User: Which surface does this nanobody cover on the large ribosomal subunit protein bL17 of Francisella tularensis subsp. holarctica?

Target: MRHRKQGRKFGRTSSHRKAMFKNMSASLINHELIKTTLPKAKELRTIVEPLVTLAKREHKLRQELDTNSNEFKAQSVALRRQAFDFLRNKAAVTKLFEEFGARYAERAGGYTRILKCGYRFGDKAPMAFIELVDRPQVEEAADEE

Starting nanobody: QVQLQESGGGLVQPGGSLRLSCAASGFTFSYYHMYWVRQAPEKGLEWVSTITYDGSQKYYKDSVKGRFTVSRDNAKNTLYLQMNSLKPEDAAQYYCARGHSKYYDVIYRGQGTQVTVSS

Structure prediction before any mutation:
């Protein structure tokens, strides 16, 4: 009873798992909210938030460099390739860099929120929404005495 | 402050229809995904439906799929839930809800509107 065969299970599961998370990441970026199981929502957070960080780096470069310079173009392409190598989705990469870089420029982290939403029919898996937080909002300036 | 005001509840017969509305104010409505949740007597809060900030994606609890339709009008800051083929099991207080911008596990909701399915 002590003889377990682990390696075969990990290899195949890992390949399927990577493809699934690529697709979910692109969907989350494109739609800014998806429904999935609670464990998958937690894992997806650890994947998508570093992608947002890449977009924030490009946003900072746009503020600091001439966007027509060779220096900017080289760094921008490298950052977008990094995201595309994972996402494999042009629309998601475009949205990530064109919208989220600026949106989260002043936020130090925590770009996603998970909200529990009951259990899946049949197997009763715990379900959740994961969303991107803080779409641009002009906070009303309130004068207090 | 965030304000959500639900309306459109009432008494209907099984198989009947109601359209719920939620008027939103105190925040930029079009920036937020919106949720419908409900609470029946002796039960906890139950998720019903979700719509993305731009209306492009809609989600439903399995038991209401095909009967309920969520929609939003961002120009009017209003969320809707069209409920058709109502069942006794749908009777509940219905709330519209928004996620809290600061506290991840907190939601804003209104006072709710009562849906009663009788006979």
């Amino acid at each position: 009873m002590r003889h377990r065969k682990q390696g075969r299970k990990f290899g195949r599961t890992s390949s399927h798992r990577k493809a699934m998370f690529k697709n979910m990441s692109a969907s989350l970026i494109n739609h800014e909210l998806i429904k999935t199981t609670l464990p998958k929502a937690k894992e997806l957070r650890t994947i998508v938030e570093p992608l947002v960080t890449l977009a924030k780096r490009e946003h900072k470069l746009r503020q600091e460099l001439d966007t027509n310079s060779n220096e900017f173009k080289a760094q921008s392409v490298a950052l977008r390739r990094q995201a595309f190598d994972f996402l494999r989705n042009k629309a998601a990469v475009t949205k990530l860099f064109e919208e989220f870089g600026a949106r989260y420029a002043e936020r130090a982290g925590g770009y996603t929120r998970i909200l529990k939403c009951g259990y899946r029919f049949g197997d009763k898996a715990p379900m959740a929404f994961i969303e991107l937080v803080d779409r641009p909002q002009v906070e009303e300036a309130a004068d207090e005495e | 402050q965030v304000q959500l005001q639900e309306s459109g509840g009432g008494l209907v017969q099984p198989g009947g229809s109601l359209r719920l509305s939620c008027a939103a104010s105190g925040f930029t409505f079009s920036y937020y995904h919106m949720y419908w949740v409900r609470q029946a007597p002796e039960k906890g809060l139950e998720w019903v439906s979700t719509i993305t900030y731009d209306g492009s994606q809609k989600y439903y609890k399995d038991s209401v799929k095909g009967r309920f339709t969520v929609s939003r009008d961002n120009a009017k800051n209003t969320l809707y839930l069209q409920m058709n083929s109502l069942k006794p099991e749908d009777a509940a207080q219905y709330y519209c809800a928004r996620g809290h911008s600061k506290y991840y596990d907190v939601i804003y909701r209104g006072q709710g509107t009562q849906v009663t399915v009788s006979s």

Expert: It covers a patch of target strands carrying L33, K35, R113, L115, F129 and E131, along with loop residues such as E32 and R135. Numbering runs sequentially along each chain, without an antibody scheme. All structures and binding changes here are computational predictions, not measurements.

User: In CDR1, Y31 contacts target R135 and P136, Y32 grazes R135 and Q137, and H33 hydrogen-bonds to the target's E32 backbone. Suppose we change Y to Q at position 31, Y to N at 32 and H to L at 33. Would predicted binding be poorer?

Expert: Probably, by the prediction. The variant has no reliable pose. Leucine cannot make histidine's side-chain hydrogen bond, which may matter, but the three effects cannot be separated.

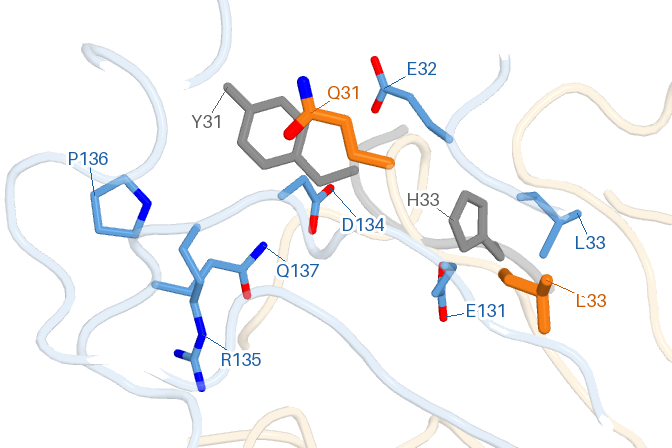
H to L at 33 and Y to Q at 31, with old side chains gray, new ones orange, and target residues including E32 and R135 blue. In every panel, a dashed line is a polar contact in that particular model; the description keeps to bonds found in a majority of the models.

User: Y104 in CDR3 rests against target R113. Which is predicted to bind more tightly, the starting design or a variant with Y to P at position 104?

Expert: Neither; they are predicted to be equivalent, so the start remains the working design. Proline still meets target R113 in a shifted pose, suggesting that the aromatic ring adds little.

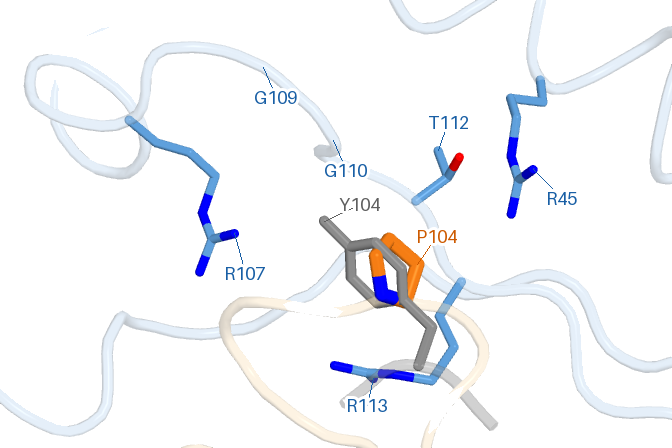
Y to P at 104, with target R45, T112 and R113.

User: In CDR2, T52 touches target L33, and Y53 hydrogen-bonds to target E32 and K95. Does modelled binding survive T to Y at position 52 and Y to W at 53, together with Y to N at 32 and H to W at 33?

Expert: No, it is predicted to weaken, and the placement becomes uncertain. Three enlarged side chains may crowd the area around target E32 and L33.

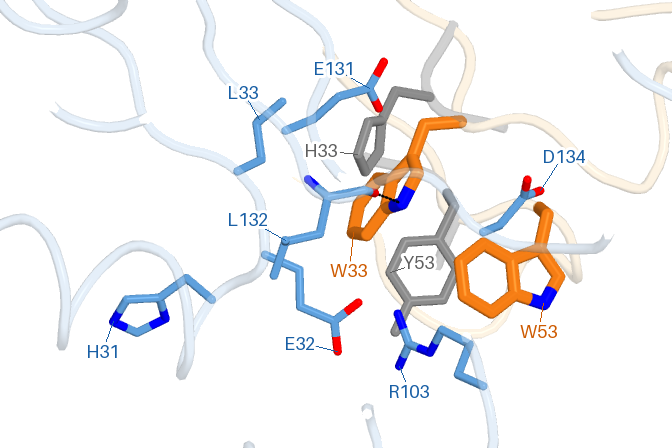
H to W at 33 and Y to W at 53, with target H31, E32 and L33.

User: Is Y to Q at position 53 alone, replacing that partner of target E32 and K95, expected to make a better or a worse binder?

Expert: A worse one in the model, with no dependable pose. Glutamine can also form hydrogen bonds, so tyrosine's shape or reach may be what this design needs.

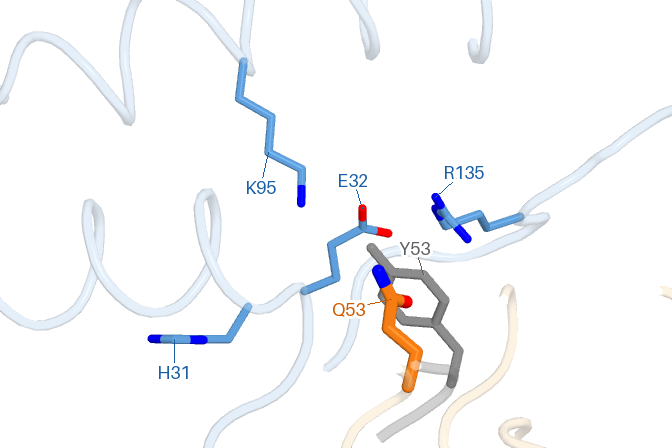
Y to Q at 53, with target E32 and K95.

User: H100 in CDR3 hydrogen-bonds through its backbone to target R113. True or false: H to D at position 100 would outperform the working design.

Expert: False, the two are expected to tie, and the substitution is not kept. The backbone bond persists, as it requires no particular side chain. Binder Y35 gains a bond to target E131 while binder Y53 loses target E32, changes that may offset each other.

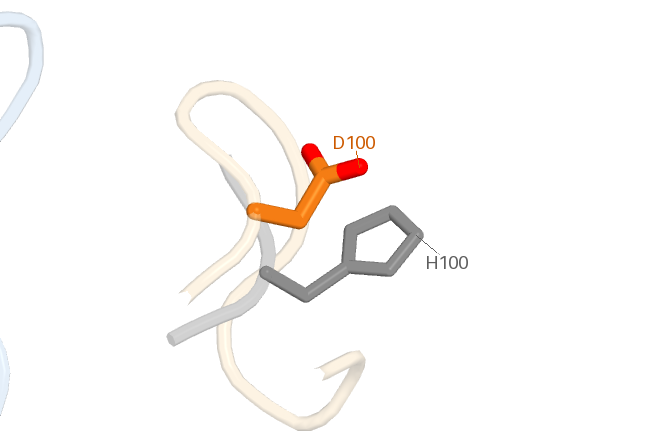
H to D at 100, with no target residue near enough to draw.

User: Suppose the tyrosine against target R113 changes instead by Y to R at position 104. Would computed binding be poorer?

Expert: No, it is predicted to be better, and this becomes the working design. The arginine lies against target R45. Two neighboring positive charges would normally repel, so this contact does not explain the gain.

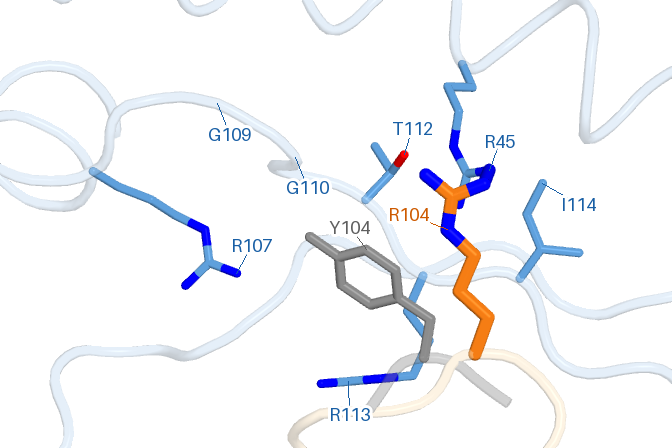
Y to R at 104, with target R45, G110, T112 and R113.

User: Y35 in CDR1 sits against target L115 and F129 and now hydrogen-bonds to E131. Which is expected to bind more tightly, the working design or a variant with Y to M at position 35?

Expert: The working design, according to the prediction. Methionine makes no lasting contact, and the pose moves. Tyrosine seems to suit this spot by offering a ring to the hydrophobic pair and a hydroxyl to the acid.

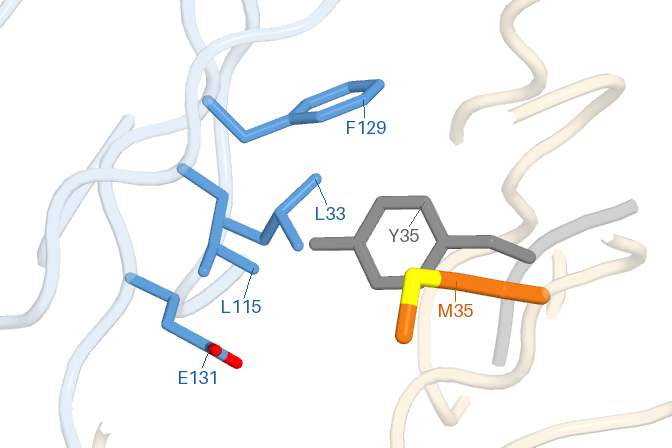
Y to M at 35, with target L115, F129 and E131.

User: Does predicted binding stay intact when those same contacts meet Y to I at position 35?

Expert: No, computed binding falls sharply, and no trustworthy pose emerges. Short, branched isoleucine probably cannot span the same space. Hydrophobicity alone appears insufficient here.

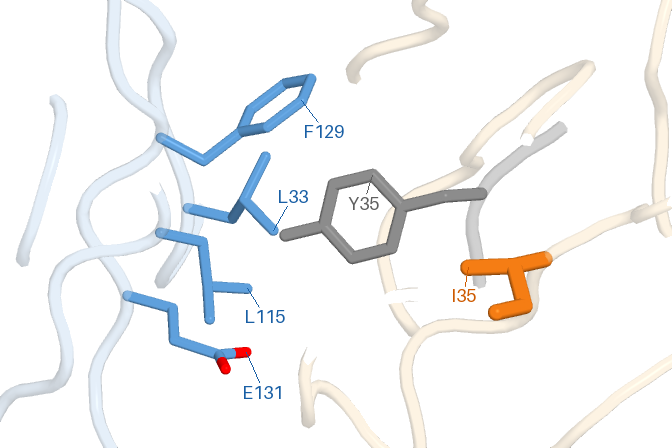
Y to I at 35, with target L33, L115, F129 and E131.

User: Y59 in CDR2 bonds to the target's L33 backbone and touches F129, while I107 in CDR3 brushes target L115. Are Y to F at position 59, I to M at 107 and Y to F at 35 predicted to make a better or a worse binder?

Expert: A worse binder, as modelled. Both phenylalanines still pack against the target but lack the hydroxyl bonds, binder M107 makes no stable contact, and the pose shifts. The missing hydroxyls are a plausible cause, though no substitution is isolated.

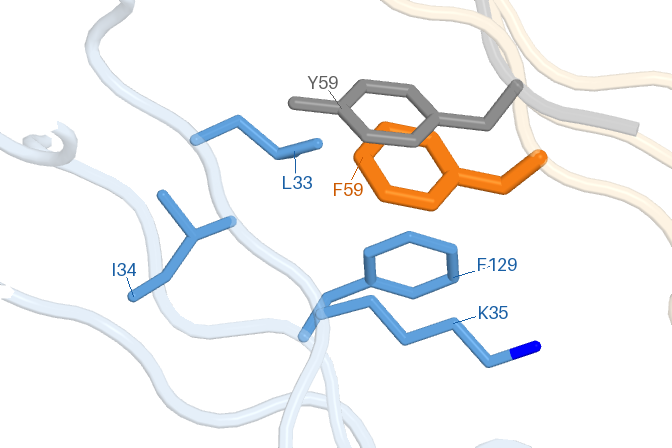
Y to F at 59, with target L33, I34, K35 and F129.

User: Binder T52 touches target L33, binder Q57 touches target H31, and R98 in CDR3 has no steady partner. True or false: T to S at position 52, Q to T at 57 and R to H at 98 would outperform the working design.

Expert: True, the variant is predicted to do so, and all three substitutions carry forward. Binder S52 only skims target L33, and T57 and H98 have no consistent contact, so the edited sites leave the gain unexplained.

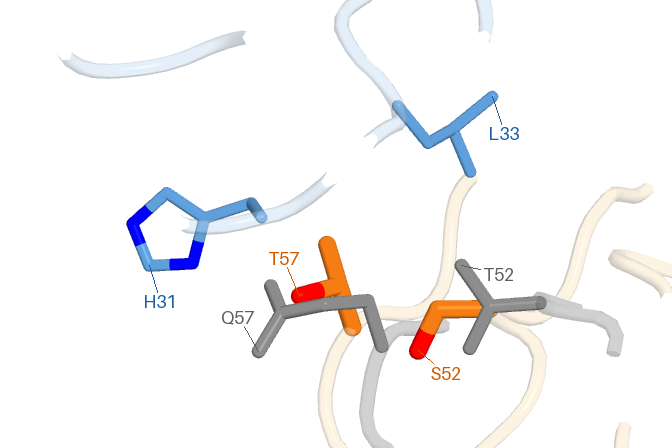
T to S at 52 and Q to T at 57, with target H31 and L33.

User: Binder H33 bonds to the target's E32 backbone, and Y59 lies against target K35 and F129. D105 in CDR3 now forms a salt bridge with target R45 and bonds to the I114 backbone. Suppose we change H to Y at position 33, Y to D at 59 and D to W at 105. Would modelled binding be poorer?

Expert: Yes, far poorer in the prediction, without a reliable pose. Losing both an aromatic contact and a charge pair while enlarging position 33 probably disrupts too much at once.

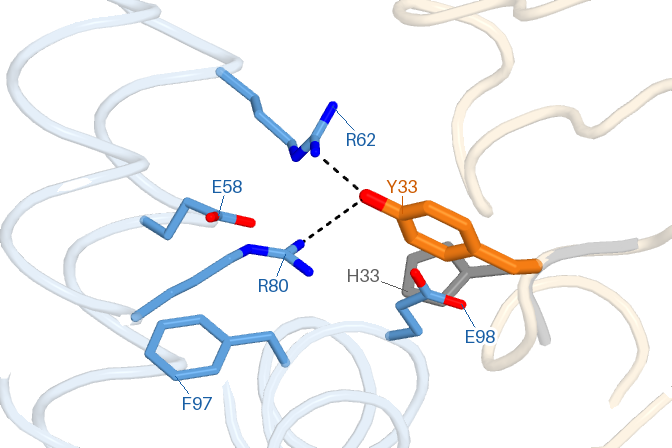
H to Y at 33, with the old binder overlaid on the new pose and target E58, R62 and F97 drawn.

User: Binder R104 now forms a salt bridge with target E49 and bonds to the T112 backbone. Binder S52 skims target L33, while T57 and Y103 have no steady partners. Which has the tighter predicted binding, the working design or a variant with S to T at position 52, T to K at 57, Y to N at 103 and R to P at 104?

Expert: The working design, by a wide predicted margin. Binder T52, K57 and P104 touch target L33, H31 and R113 respectively, but the pose shifts and the salt bridges from 104 and 105 disappear. Proline matches tyrosine in the starting design, but here it replaces a side chain that seems to contribute much more.

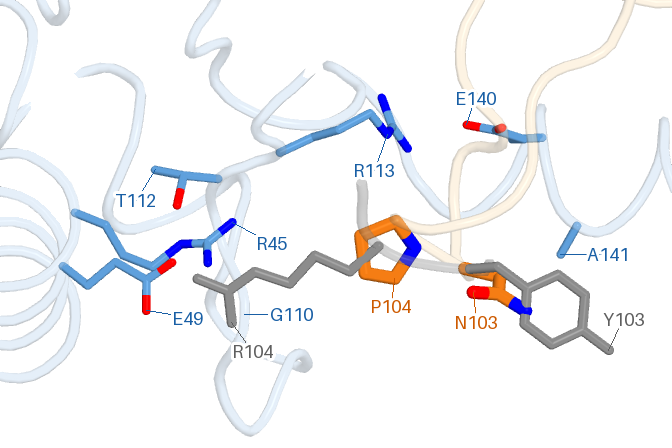
R to P at 104 and Y to N at 103, with target R45, E49 and R113.

User: Binder F27 and Y53 now only graze target Q137 and H31 respectively, while binder T50 and Y35 both contact target F129. Does computed binding survive F to N at position 27, Y to L at 35, T to Y at 50 and Y to R at 53?

Expert: No, it is expected to weaken. Binder Y50 takes up contacts with target L115, F129 and E131, and R53 forms salt bridges with target E32 and D134. However, R53 also nears the target's positive R103, binder L35 hardly reaches L115, and the pose moves. Those costs may outweigh the new contacts.

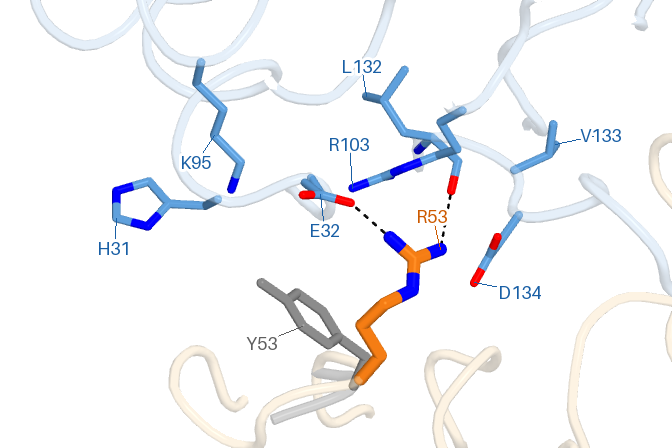
Y to R at 53, with target E32, R103 and D134.

User: In CDR3, G99 lightly touches target R113 and L115, Y103 has no steady partner, and I107 rests on target L115. Are G to P at position 99, Y to Q at 103 and I to L at 107 expected to make a better or a worse binder?

Expert: A worse one, by the prediction. Binder P99 presses against target R113 and E131, and L107 keeps its contact, but binder Y35 loses its bond to E131. Proline may intrude there or restrict the loop.

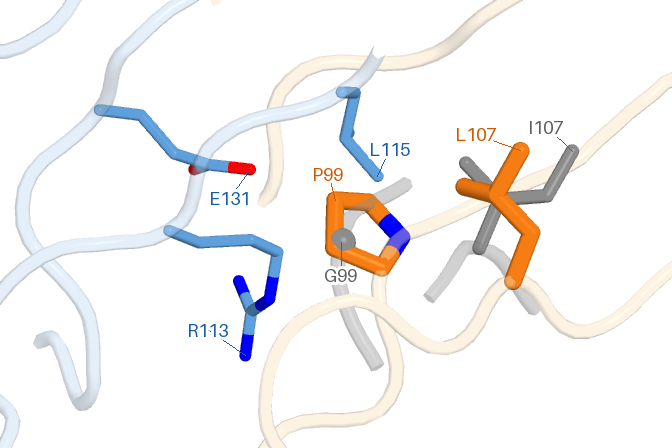
G to P at 99 and I to L at 107, with target R113, L115 and E131.

User: Binder S52 skims target L33, and R104 and D105 pair with target E49 and R45. True or false: S to T at position 52, R to P at 104 and D to N at 105 would outperform the working design.

Expert: False, it is predicted to fall far short. In a shifted pose, binder P104 makes a backbone bond to target R113, while T52 and N105 make no lasting contact. Removing both complementary charges is the likely cost.

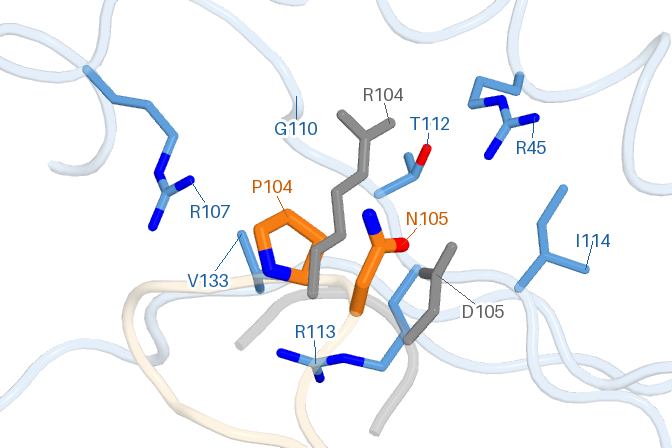
R to P at 104 and D to N at 105, with target R45, R113 and I114.

User: Binder H100 still has its backbone bond to target R113. Suppose H to D at position 100 is made in the present working design. Would predicted binding be poorer?

Expert: Yes, much poorer in the model. The aspartate scarcely reaches target R113, the pose shifts, and binder Y35 loses its bond to target E131. The same substitution is neutral in the starting design, so its effect appears to depend on the surrounding sequence.

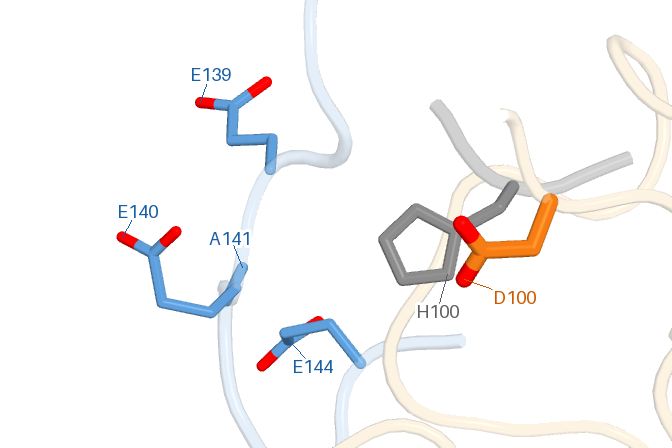
H to D at 100, with target E139, E140 and E144.

User: Binder Y31 now brushes target D134 and R135, T57 has no steady partner, H100 bonds to target R113, and V106 grazes target R113 and L115. Which is expected to bind more tightly, the working design or a variant with Y to N at position 31, T to I at 57, H to D at 100 and V to E at 106?

Expert: The variant is predicted to, and it becomes the working design. Binder N31 meets target R135, I57 meets target H31, and D100 retains the backbone bond. Binder R104 gains contacts with target T112 and R113, while E106 stays marginal. The added acids may suit the positive R113, but D100 alone is harmful in this background, so the gain belongs to the combination.

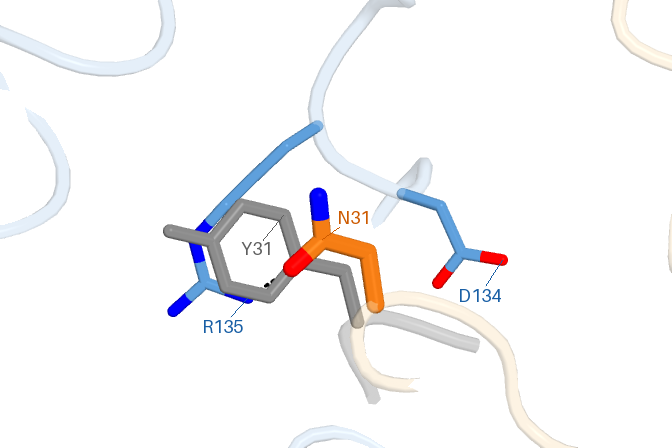
Y to N at 31, with target D134 and R135.

User: Binder N31 touches target R135, R104 engages target E49, G110, T112 and R113, and E106 grazes target R113 and L115. Does modelled binding survive N to Y at position 31, R to Y at 104 and E to V at 106?

Expert: No, predicted binding drops steeply. Binder Y31 makes contacts around target R135, but Y104 hardly touches the target, V106 loses contact, and the pose shifts. Binder D105 and Y35 also lose their polar bonds. This fits an important role for the arginine, although three residues change together.

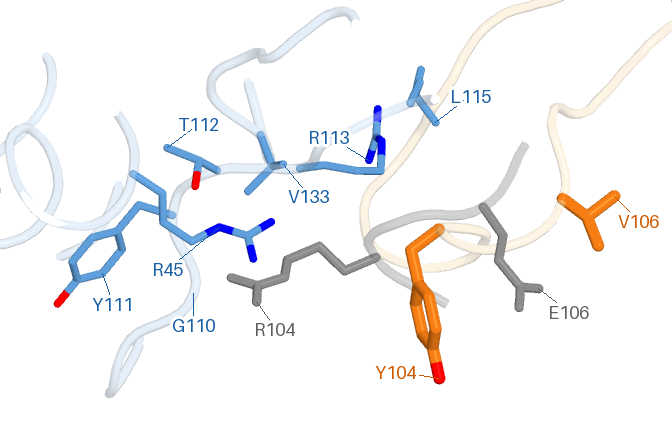
R to Y at 104 and E to V at 106, with target R45, T112, R113 and L115.

User: Which design is best overall?

Expert: The working design, which has a confidently modelled interface and is predicted to bind far better than the start. It carries Y to N at position 31, T to S at 52, Q to I at 57, R to H at 98, H to D at 100, Y to R at 104 and V to E at 106.

Its sequence: QVQLQESGGGLVQPGGSLRLSCAASGFTFSNYHMYWVRQAPEKGLEWVSTISYDGSIKYYKDSVKGRFTVSRDNAKNTLYLQMNSLKPEDAAQYYCAHGDSKYRDEIYRGQGTQVTVSS

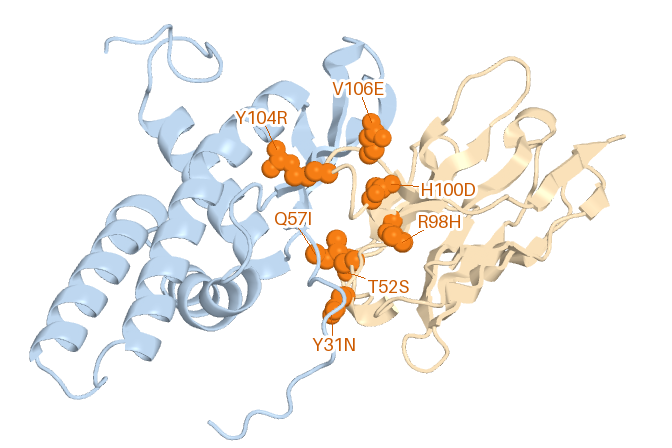
The whole final complex, with the target pale blue, the binder pale orange and side chains that differ from the start as orange spheres.

User: What does this target want from a binder?

Expert: The predictions favor aromatic side chains over its strands, with binder Y35, W47 and Y59 gathered around target F129. Position 35 does best as tyrosine, whose hydroxyl reaches target E131; methionine and isoleucine each weaken predicted binding alone. Nearby, binder H33 bonds to the target's E32 backbone and I107 covers target L115, though both are changed only in groups.

In CDR3, the predictions favor arginine at 104 and aspartate at 105, facing target E49 and R45 and bonding to the strand's backbone. Only the arginine has a gain shown by a single substitution. At the edges, binder N31 and I57 are favored as part of a set, and tyrosine at 53 is worth keeping despite its slight contact in later designs.

They argue against aliphatic residues at 35, removing the charges at 104 and 105, and enlarging several side chains around target E32 and L33 at once. Aspartate at 100 calls for particular care, since it appears in an improved design only alongside other substitutions.